# Antibody Fv variants against an SCD2-like coiled-coil protein

The target was coiled-coil domain-containing protein SCD2-like, from Mesangiospermae.

Target sequence: MKSPGDSKYMEAFELGQEESDDVFFKEAWLIYFWRRAKVHGVEEDIAEERLQFWISRSGQTPTSHDAVDVERGLIELRKLGIEQQLWEASRKEVEQASSAHIGNDVAETDSP

Starting Fv, numbered sequentially along each chain: VH: QVQLQESGPGLVKPSETLSLTCTVSGFSIPRDFWHWVRQAPGKGLEWLGVILYPGFTEYNTPFTSRLTISVDTSKNQFSLKLSSVTAADTAVYYCARGGQRALHHWGQGTLVTVSS VL: EIVLTQSPDFQSVTPKEKVTITCRASQSVSNILHWYQQKPDQSPKLLIKHTSTLHSGIPSRFSGSGSGTDFTLTINSLEAEDAATYYCQQFLLFPFTFGQGTKLEIK

Backbone model:
Amino acid sequence: MKSPGDSKYMEAFELGQEESDDVFFKEAWLIYFWRRAKVHGVEEDIAEERLQFWISRSGQTPTSHDAVDVERGLIELRKLGIEQQLWEASRKEVEQASSAHIGNDVAETDSP
Amino acid sequence: QVQLQESGPGLVKPSETLSLTCTVSGFSIPRDFWHWVRQAPGKGLEWLGVILYPGFTEYNTPFTSRLTISVDTSKNQFSLKLSSVTAADTAVYYCARGGQRALHHWGQGTLVTVSS
Amino acid sequence: EIVLTQSPDFQSVTPKEKVTITCRASQSVSNILHWYQQKPDQSPKLLIKHTSTLHSGIPSRFSGSGSGTDFTLTINSLEAEDAATYYCQQFLLFPFTFGQGTKLEIK
Repeated sequence: MKSPGDSKYMEAFELGQEESDDVFFKEAWLIYFWRRAKVHGVEEDIAEERLQFWISRSGQTPTSHDAVDVERGLIELRKLGIEQQLWEASRKEVEQASSAHIGNDVAETDSP
Repeated sequence: QVQLQESGPGLVKPSETLSLTCTVSGFSIPRDFWHWVRQAPGKGLEWLGVILYPGFTEYNTPFTSRLTISVDTSKNQFSLKLSSVTAADTAVYYCARGGQRALHHWGQGTLVTVSS
Repeated sequence: EIVLTQSPDFQSVTPKEKVTITCRASQSVSNILHWYQQKPDQSPKLLIKHTSTLHSGIPSRFSGSGSGTDFTLTINSLEAEDAATYYCQQFLLFPFTFGQGTKLEIK
């Protein structure tokens, strides 16, 4: 039996407290990692866009549609390797701070 | 159900390191965000920082050079170390649970006094 | 850093009156603004999350409203047990910040 256009006609429904708390955690996770990505120069263009997107969504009472959206967001975060890149960047910062440095002057390009 | 309990010395000498541990029961540390908040006597609440397993942290700006938050998942605990303390660090220290949404579980708080 | 400024700092109130406390943010925090109640010698307790959603177990005389930069906590028909210090908190952007607090006392 073929379903009707179920994705178009599925109504959002209110989530229970445990499900809502899960959505809240996942939104916080997405905001945290996209913010860190922006700060550390990891996928900067996407990070700015996604940070703004998840911030704009985070003020609402979550529904079943929000539960789906956060799972899609987490899949994206993992496919882009954001969590792994941020972990690696953190370790590289520690190693560079402990090394003697040799200056490599890069001309400033952001003149008027 | 979910309970947070701060522990550690209540008296710390100036210039030494303040060290506290929060023991979490009824919930697994890798599944949420964990915060430290403090309140100086007669003052308001001051957010110190947050940790997310396995060790991602954010610290409030004044504390970035002195504050370390860490987790020990085998004991289901997270900890705070604040170095080079002064009398200005005297406060009640709270651990708290919550993502970006709200701090919905709090420890009972522990007073730490910095004095000679 | 987002600064939250509460008003008033202190208010002495009569039971059964309506009490209004405001919180103004230095920049938009969307609806990610929470309210906590702290009684003397106790930990803070979450009252209202996301501007207007009552936390579980909080009496319906508490309500919240606002958006963006201007937020209000209202206590309709104040009770003696509501004597406490109230804090707003933005939980949107690091560093997370609290308002300075509003102390309510019973006349």

Every structure and binding outcome below came from prediction, and none was measured.

## CDR-H1 and neighboring loops

Round 1 made the heavy-chain mutation F33→W, which was predicted to strongly disfavor complex formation relative to the parent sequence, at this point the starting Fv. The original phenylalanine in CDR-H1 lay against target F25, A28, W29 and Y32, a largely aromatic face of one helix. With tryptophan, the complex could not be modelled reliably. The larger ring system may not have fit that face, and the mutation was dropped.

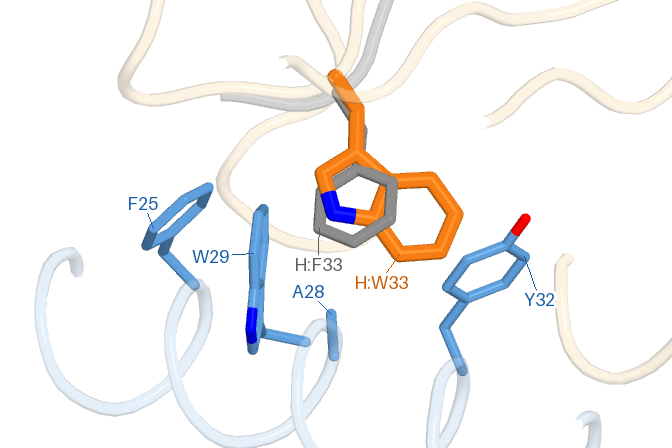
Heavy-chain F33→W, with the old side chain in gray, the new one in orange and target F25, A28, W29 and Y32 in blue. Only one of the repeated predictions is pictured each time, with dashes for its possible hydrogen bonds; the text follows the consensus of the predictions, so the two can differ.

Round 2 combined heavy-chain R31→K, F33→L and R101→K with light-chain L93→I. With these adopted, the target was expected to be held far more weakly. Heavy-chain R31 and light-chain L93 had only grazed the target, whereas heavy-chain R101 in CDR-H3 had rested on target F24 and heavy-chain F33 on the aromatic helix face. Although the mutations were chemically mild, no dependable binding mode emerged. Losing the phenylalanine ring was a plausible cause, but it was not isolated here. The parent sequence stayed.

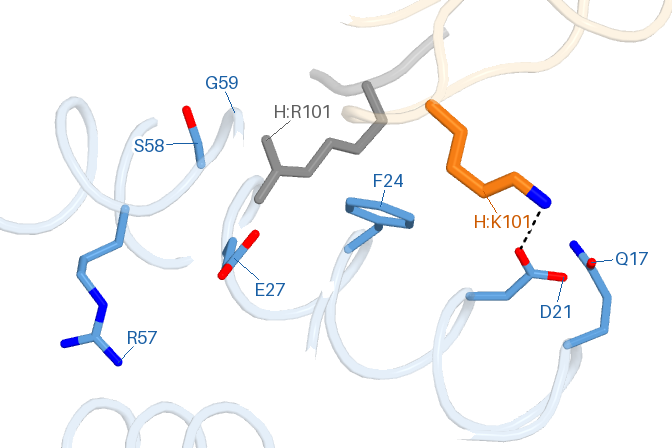
Heavy-chain R101→K, shown with target residues including F24, E27, R57 and S58.

Round 3 tried heavy-chain F56→Y, and predicted binding went down. This CDR-H2 phenylalanine had nestled among target Y32, F33, L86 and W87, a hydrophobic patch spanning two helical segments. Tyrosine keeps the ring but adds a hydroxyl, which may have been costly to bury there. The variant's placement was too uncertain to check this, and phenylalanine was kept.

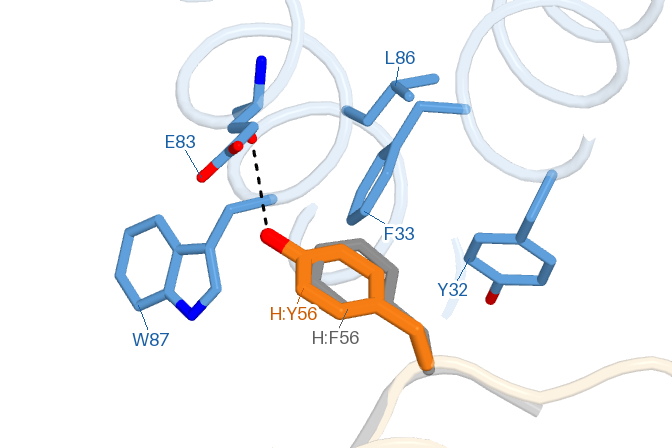
Heavy-chain F56→Y beside target Y32, F33, E83, L86 and W87.

Round 4 introduced heavy-chain F33→G, a variant predicted to bind much more weakly than the parent sequence. Glycine left no side chain to cover target F25, A28, W29 and Y32, and no trustworthy complex was obtained. Lost packing, perhaps compounded by a more flexible loop, was the likely explanation. The mutation was set aside.

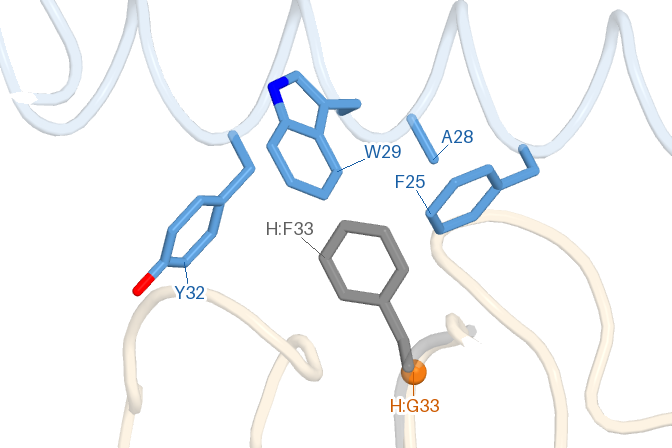
Heavy-chain F33→G, overlaid on the parent's pose, with target F25, A28, W29 and Y32.

## The light-chain loops and CDR-H2

In round 5, light-chain H50→S appeared in the prediction to disfavor complex formation relative to the parent sequence. The CDR-L2 histidine had leaned on target F24. Serine was probably too short to replace that ring contact, although the variant's own contacts could not be assigned with confidence. Histidine stayed.

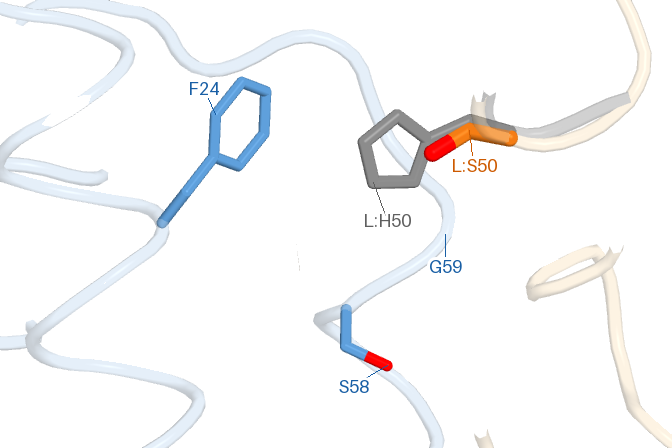
Light-chain H50→S, overlaid on the parent's pose, with target F24, S58 and G59.

Round 6 joined heavy-chain D32→M and R101→H to light-chain H50→M and F94→S, and the modelled hold on the target became far weaker. Heavy-chain R101 and light-chain H50 had both contacted target F24, light-chain F94 had lain against target Y32 and R35, and heavy-chain D32 had just brushed target F25. Several contact sites thus changed together, and the resulting geometry was unreliable. No single mutation could be blamed, and none was kept.

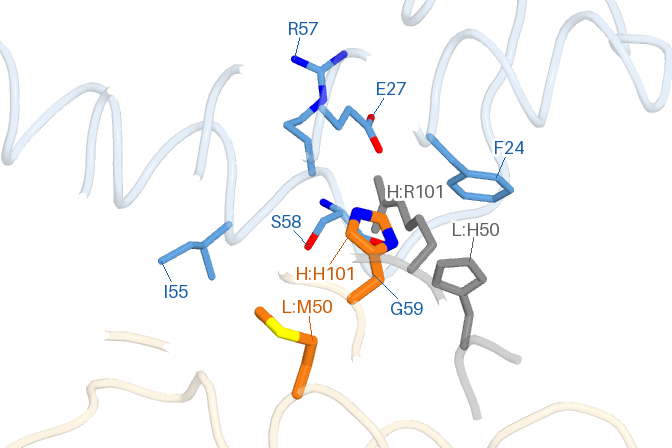
Heavy-chain R101→H and light-chain H50→M near target F24, E27, I55, R57, S58 and G59.

With heavy-chain F56→N in round 7, computed binding fell. A small polar amide replaced the ring that had met target Y32, F33, L86 and W87. There was no credible arrangement to inspect, but asparagine presumably covered this hydrophobic patch poorly. The parent sequence was unchanged.

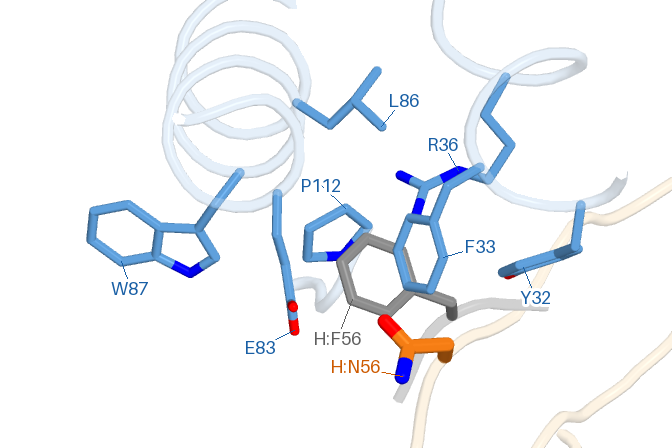
Heavy-chain F56→N among target residues including Y32, F33, L86 and W87.

Round 8 tested light-chain L93→D, and the variant was predicted to bind much more strongly than the parent sequence. The CDR-L3 leucine had made only glancing contact with target R35 and I55. Aspartate settled against target R35 and formed a salt bridge with it. Exchanging a little-used hydrophobic side chain for a complementary charge probably explained the gain, and this variant became the parent sequence.

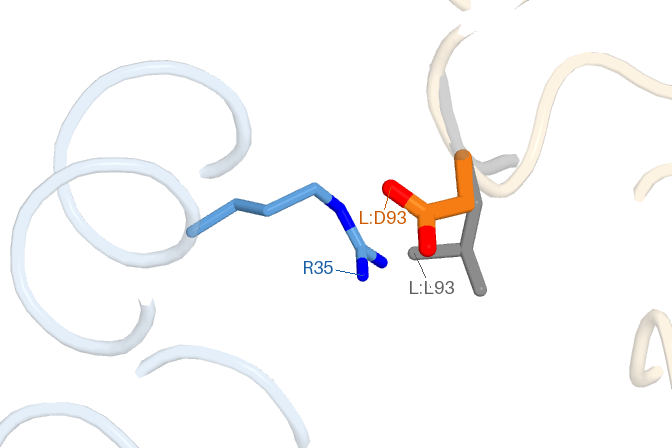
Light-chain L93→D beside target R35, with the earlier binder overlaid on the new pose.

Round 9 brought together heavy-chain P30→E, D32→S and L52→V and light-chain F94→Y. Relative to the parent sequence, the set was predicted to favor complex formation. Heavy-chain positions 30 and 32 remained at the fringe of target F25. At heavy-chain position 52, the smaller valine kept leucine's contacts with target F25 and W29 but gave up target Y32 and F33. Light-chain Y94 reached both target Y32 and R35, where the phenylalanine in this parent had engaged only the former.

Elsewhere, target Y32 lost a hydrogen bond to heavy-chain E58 and gained one to the backbone of heavy-chain T57. Heavy-chain R101 also gained a hydrogen bond to the backbone of target Q60. The benefit could not be assigned to any one mutation, and all four were carried forward.

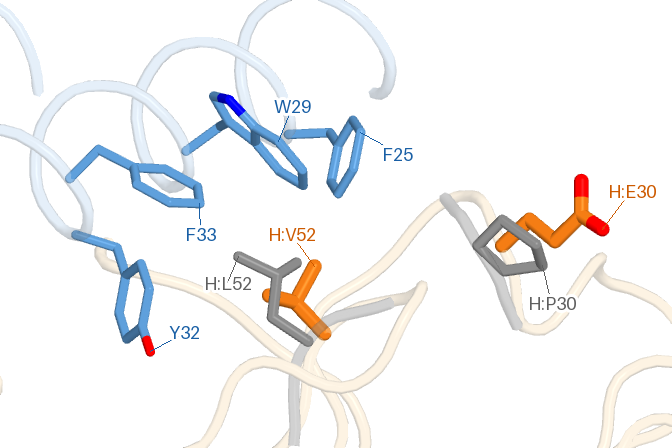
Heavy-chain L52→V and P30→E with target F25, W29, Y32 and F33.

## Around target F25, Y32 and R35

Round 10 made heavy-chain F33→I, with which the target was expected to be held far more loosely. The phenylalanine had still been seated on target F25, A28, W29 and Y32, while the isoleucine variant had no well-defined placement. Taken with tryptophan, glycine and the set containing leucine, this suggested that the site needed a flat ring of a particular size, and that hydrophobicity alone was insufficient. Phenylalanine was retained.

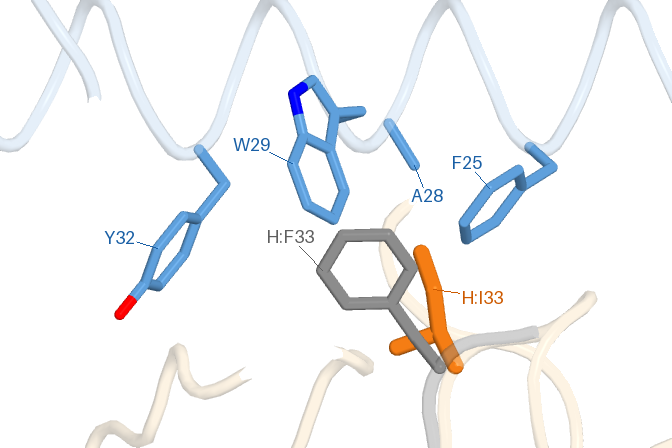
Heavy-chain F33→I, overlaid on the parent's pose, with target F25, A28, W29 and Y32.

Round 11 introduced light-chain Y94→N, and predicted binding went up. Tyrosine had lain against target Y32 and R35, whereas asparagine made no persistent target contact. The surroundings reorganized: target R35 traded its salt bridge with light-chain D93 for one with heavy-chain E58, lost its hydrogen bond to the light-chain L92 backbone, and came against light-chain F96. Heavy-chain E58 also gained packing against target R36, while light-chain H50 lost a hydrogen bond to the backbone of target S58.

Removing the bulky ring may have let target R35 reach more favorable partners. Serine at this position had belonged to an unfavorable set in round 6, but the accompanying mutations obscured its effect. The asparagine variant became the parent sequence.

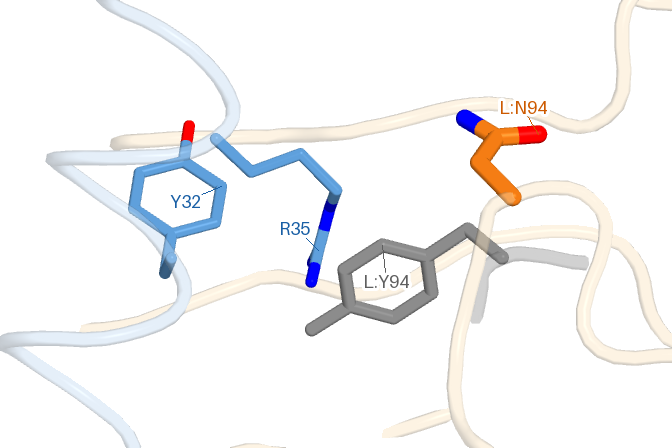
Light-chain Y94→N next to target Y32 and R35.

In round 12, the heavy-chain S32→T variant was predicted to bind more weakly than the parent sequence. Both serine and threonine only skimmed target F25, although heavy-chain F56 lost its contact with target L86 in the variant. The local contacts did not explain why an added methyl group should matter. Serine stayed.

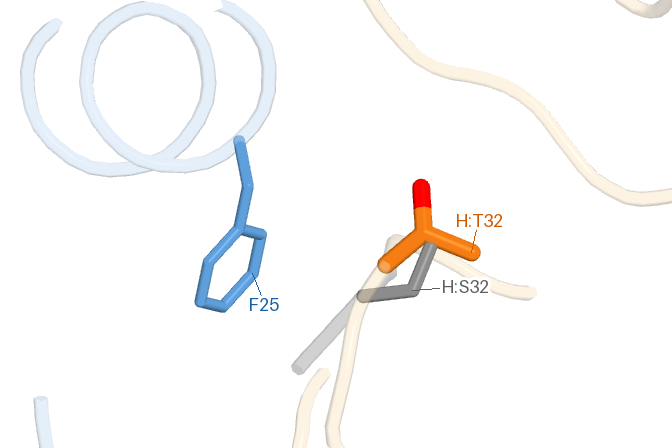
Heavy-chain S32→T near target F25.

Round 13 combined heavy-chain R31→P and R101→Y with light-chain I32→V and H50→F, which together were computed to strongly disfavor complex formation relative to the parent sequence. Heavy-chain position 31 remained peripheral. Where heavy-chain R101 had rested on target F24, tyrosine hydrogen-bonded to that residue's backbone and lay against target A28. Light-chain V32 made firmer contact with target I55 than isoleucine had, and light-chain F50 sat on target S58 and G59, as histidine had in this parent.

The Fv also shifted on the target. Heavy-chain V52 exchanged target F25 for target Y32, and light-chain T53 gained a hydrogen bond to the backbone of target G59. Heavy-chain T57 lost its backbone hydrogen bond to target Y32, and heavy-chain Q100 left target I31. The new contacts apparently did not make up for those displaced, though no individual mutation could be held responsible. The set was dropped.

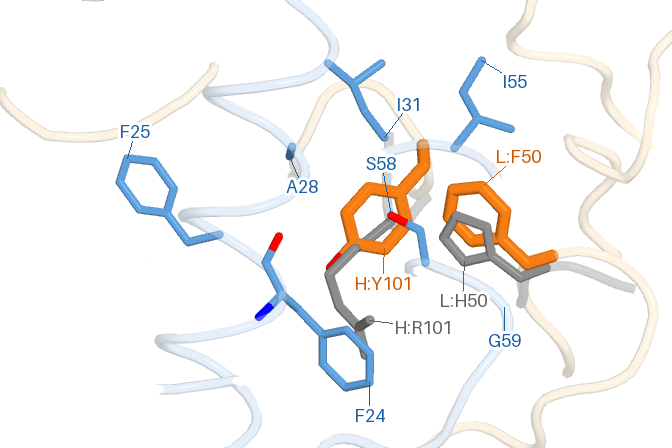
Heavy-chain R101→Y and light-chain H50→F, with the earlier binder overlaid on the new pose, near target residues including F24, A28, S58 and G59.

## CDR-H2 beside target W87

Round 14 tried heavy-chain P54→Y, and the predicted grip on the target became far weaker. Proline had sat against target W87, a common pairing of a compact ring with an aromatic face. Tyrosine may have crowded this spot or altered the CDR-H2 turn, but the modelled complex was too uncertain to tell. Proline was kept.

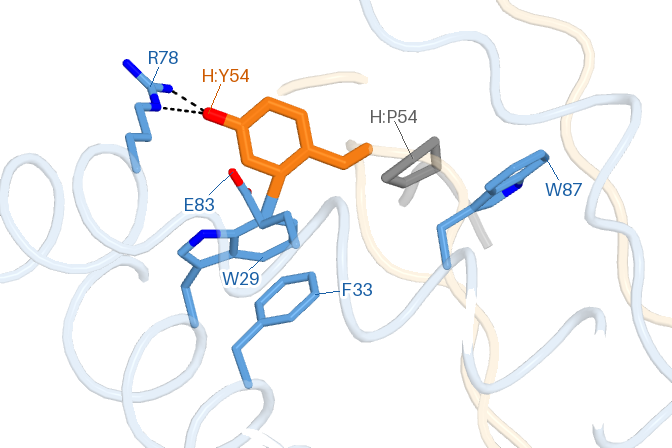
Heavy-chain P54→Y with target W29, F33, R78, E83 and W87.

With heavy-chain F56→T in round 15, computed binding dropped sharply. Phenylalanine had spanned target W29, Y32, F33, L86 and W87, of which threonine reached only Y32 and F33. The Fv moved, separating heavy-chain P54 from target W87 and light-chain L92 from target I55. Alongside tyrosine and asparagine, this suggested that the patch preferred a large, wholly nonpolar side chain. The mutation was not adopted.

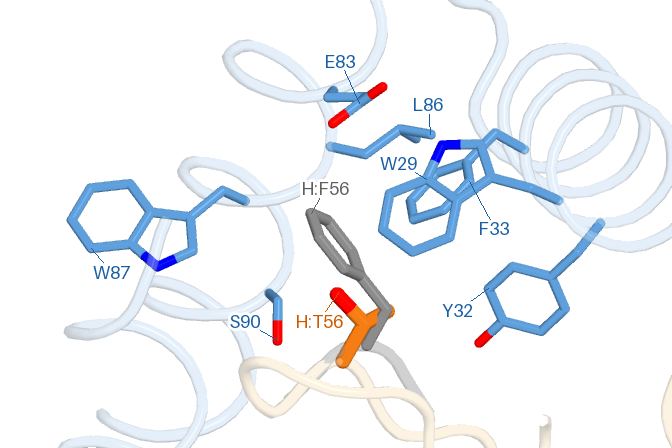
Heavy-chain F56→T among target residues including W29, Y32, F33, L86 and W87.

## The interface as a whole

The best design was the round 11 variant, which differed from the start by heavy-chain P30→E, D32→S and L52→V and light-chain L93→D and F94→N. Its interface was modelled with confidence, and its predicted binding was far stronger than that of the starting Fv.

Best design: VH: QVQLQESGPGLVKPSETLSLTCTVSGFSIERSFWHWVRQAPGKGLEWLGVIVYPGFTEYNTPFTSRLTISVDTSKNQFSLKLSSVTAADTAVYYCARGGQRALHHWGQGTLVTVSS VL: EIVLTQSPDFQSVTPKEKVTITCRASQSVSNILHWYQQKPDQSPKLLIKHTSTLHSGIPSRFSGSGSGTDFTLTINSLEAEDAATYYCQQFLDNPFTFGQGTKLEIK

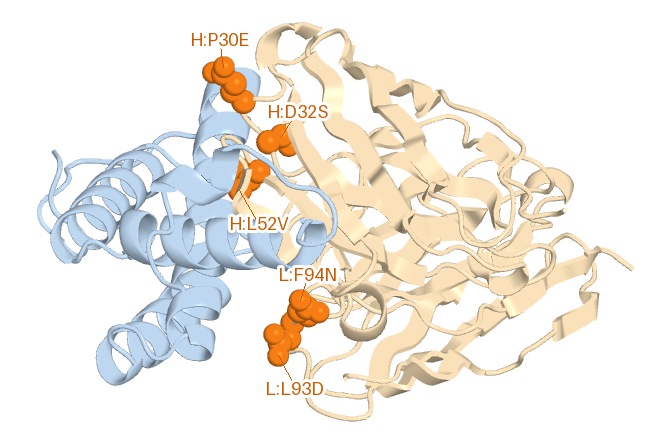
The whole final complex, with the target in pale blue, the binder in pale orange and the side chains that differ from the start as orange spheres.

The predictions favored a closely fitted hydrophobic core supplied by the heavy chain. It used phenylalanine at heavy-chain position 33 against target F25, A28, W29 and Y32, and another at heavy-chain position 56 reaching across to target L86 and W87. Compact nonpolar residues supported them, with heavy-chain P54 on target W87 and heavy-chain V52 on target F25 and W29, while the heavy-chain T57 backbone hydrogen-bonded to target Y32.

Beside that core, the predictions favored an acidic partner for target R35, first light-chain D93 and later heavy-chain E58, with light-chain F96 alongside and asparagine preferred to tyrosine at light-chain position 94. The rim retained heavy-chain Q100 on target I31, heavy-chain R101 on target F24, light-chain L92 on target I55 and light-chain H50 on target S58 and G59, though only the histidine was tested alone. The changes to avoid, by these predictions, were resizing or removing the ring at heavy-chain position 33, adding polarity at heavy-chain position 56, replacing heavy-chain P54 with a bulky residue and shortening light-chain H50 to serine.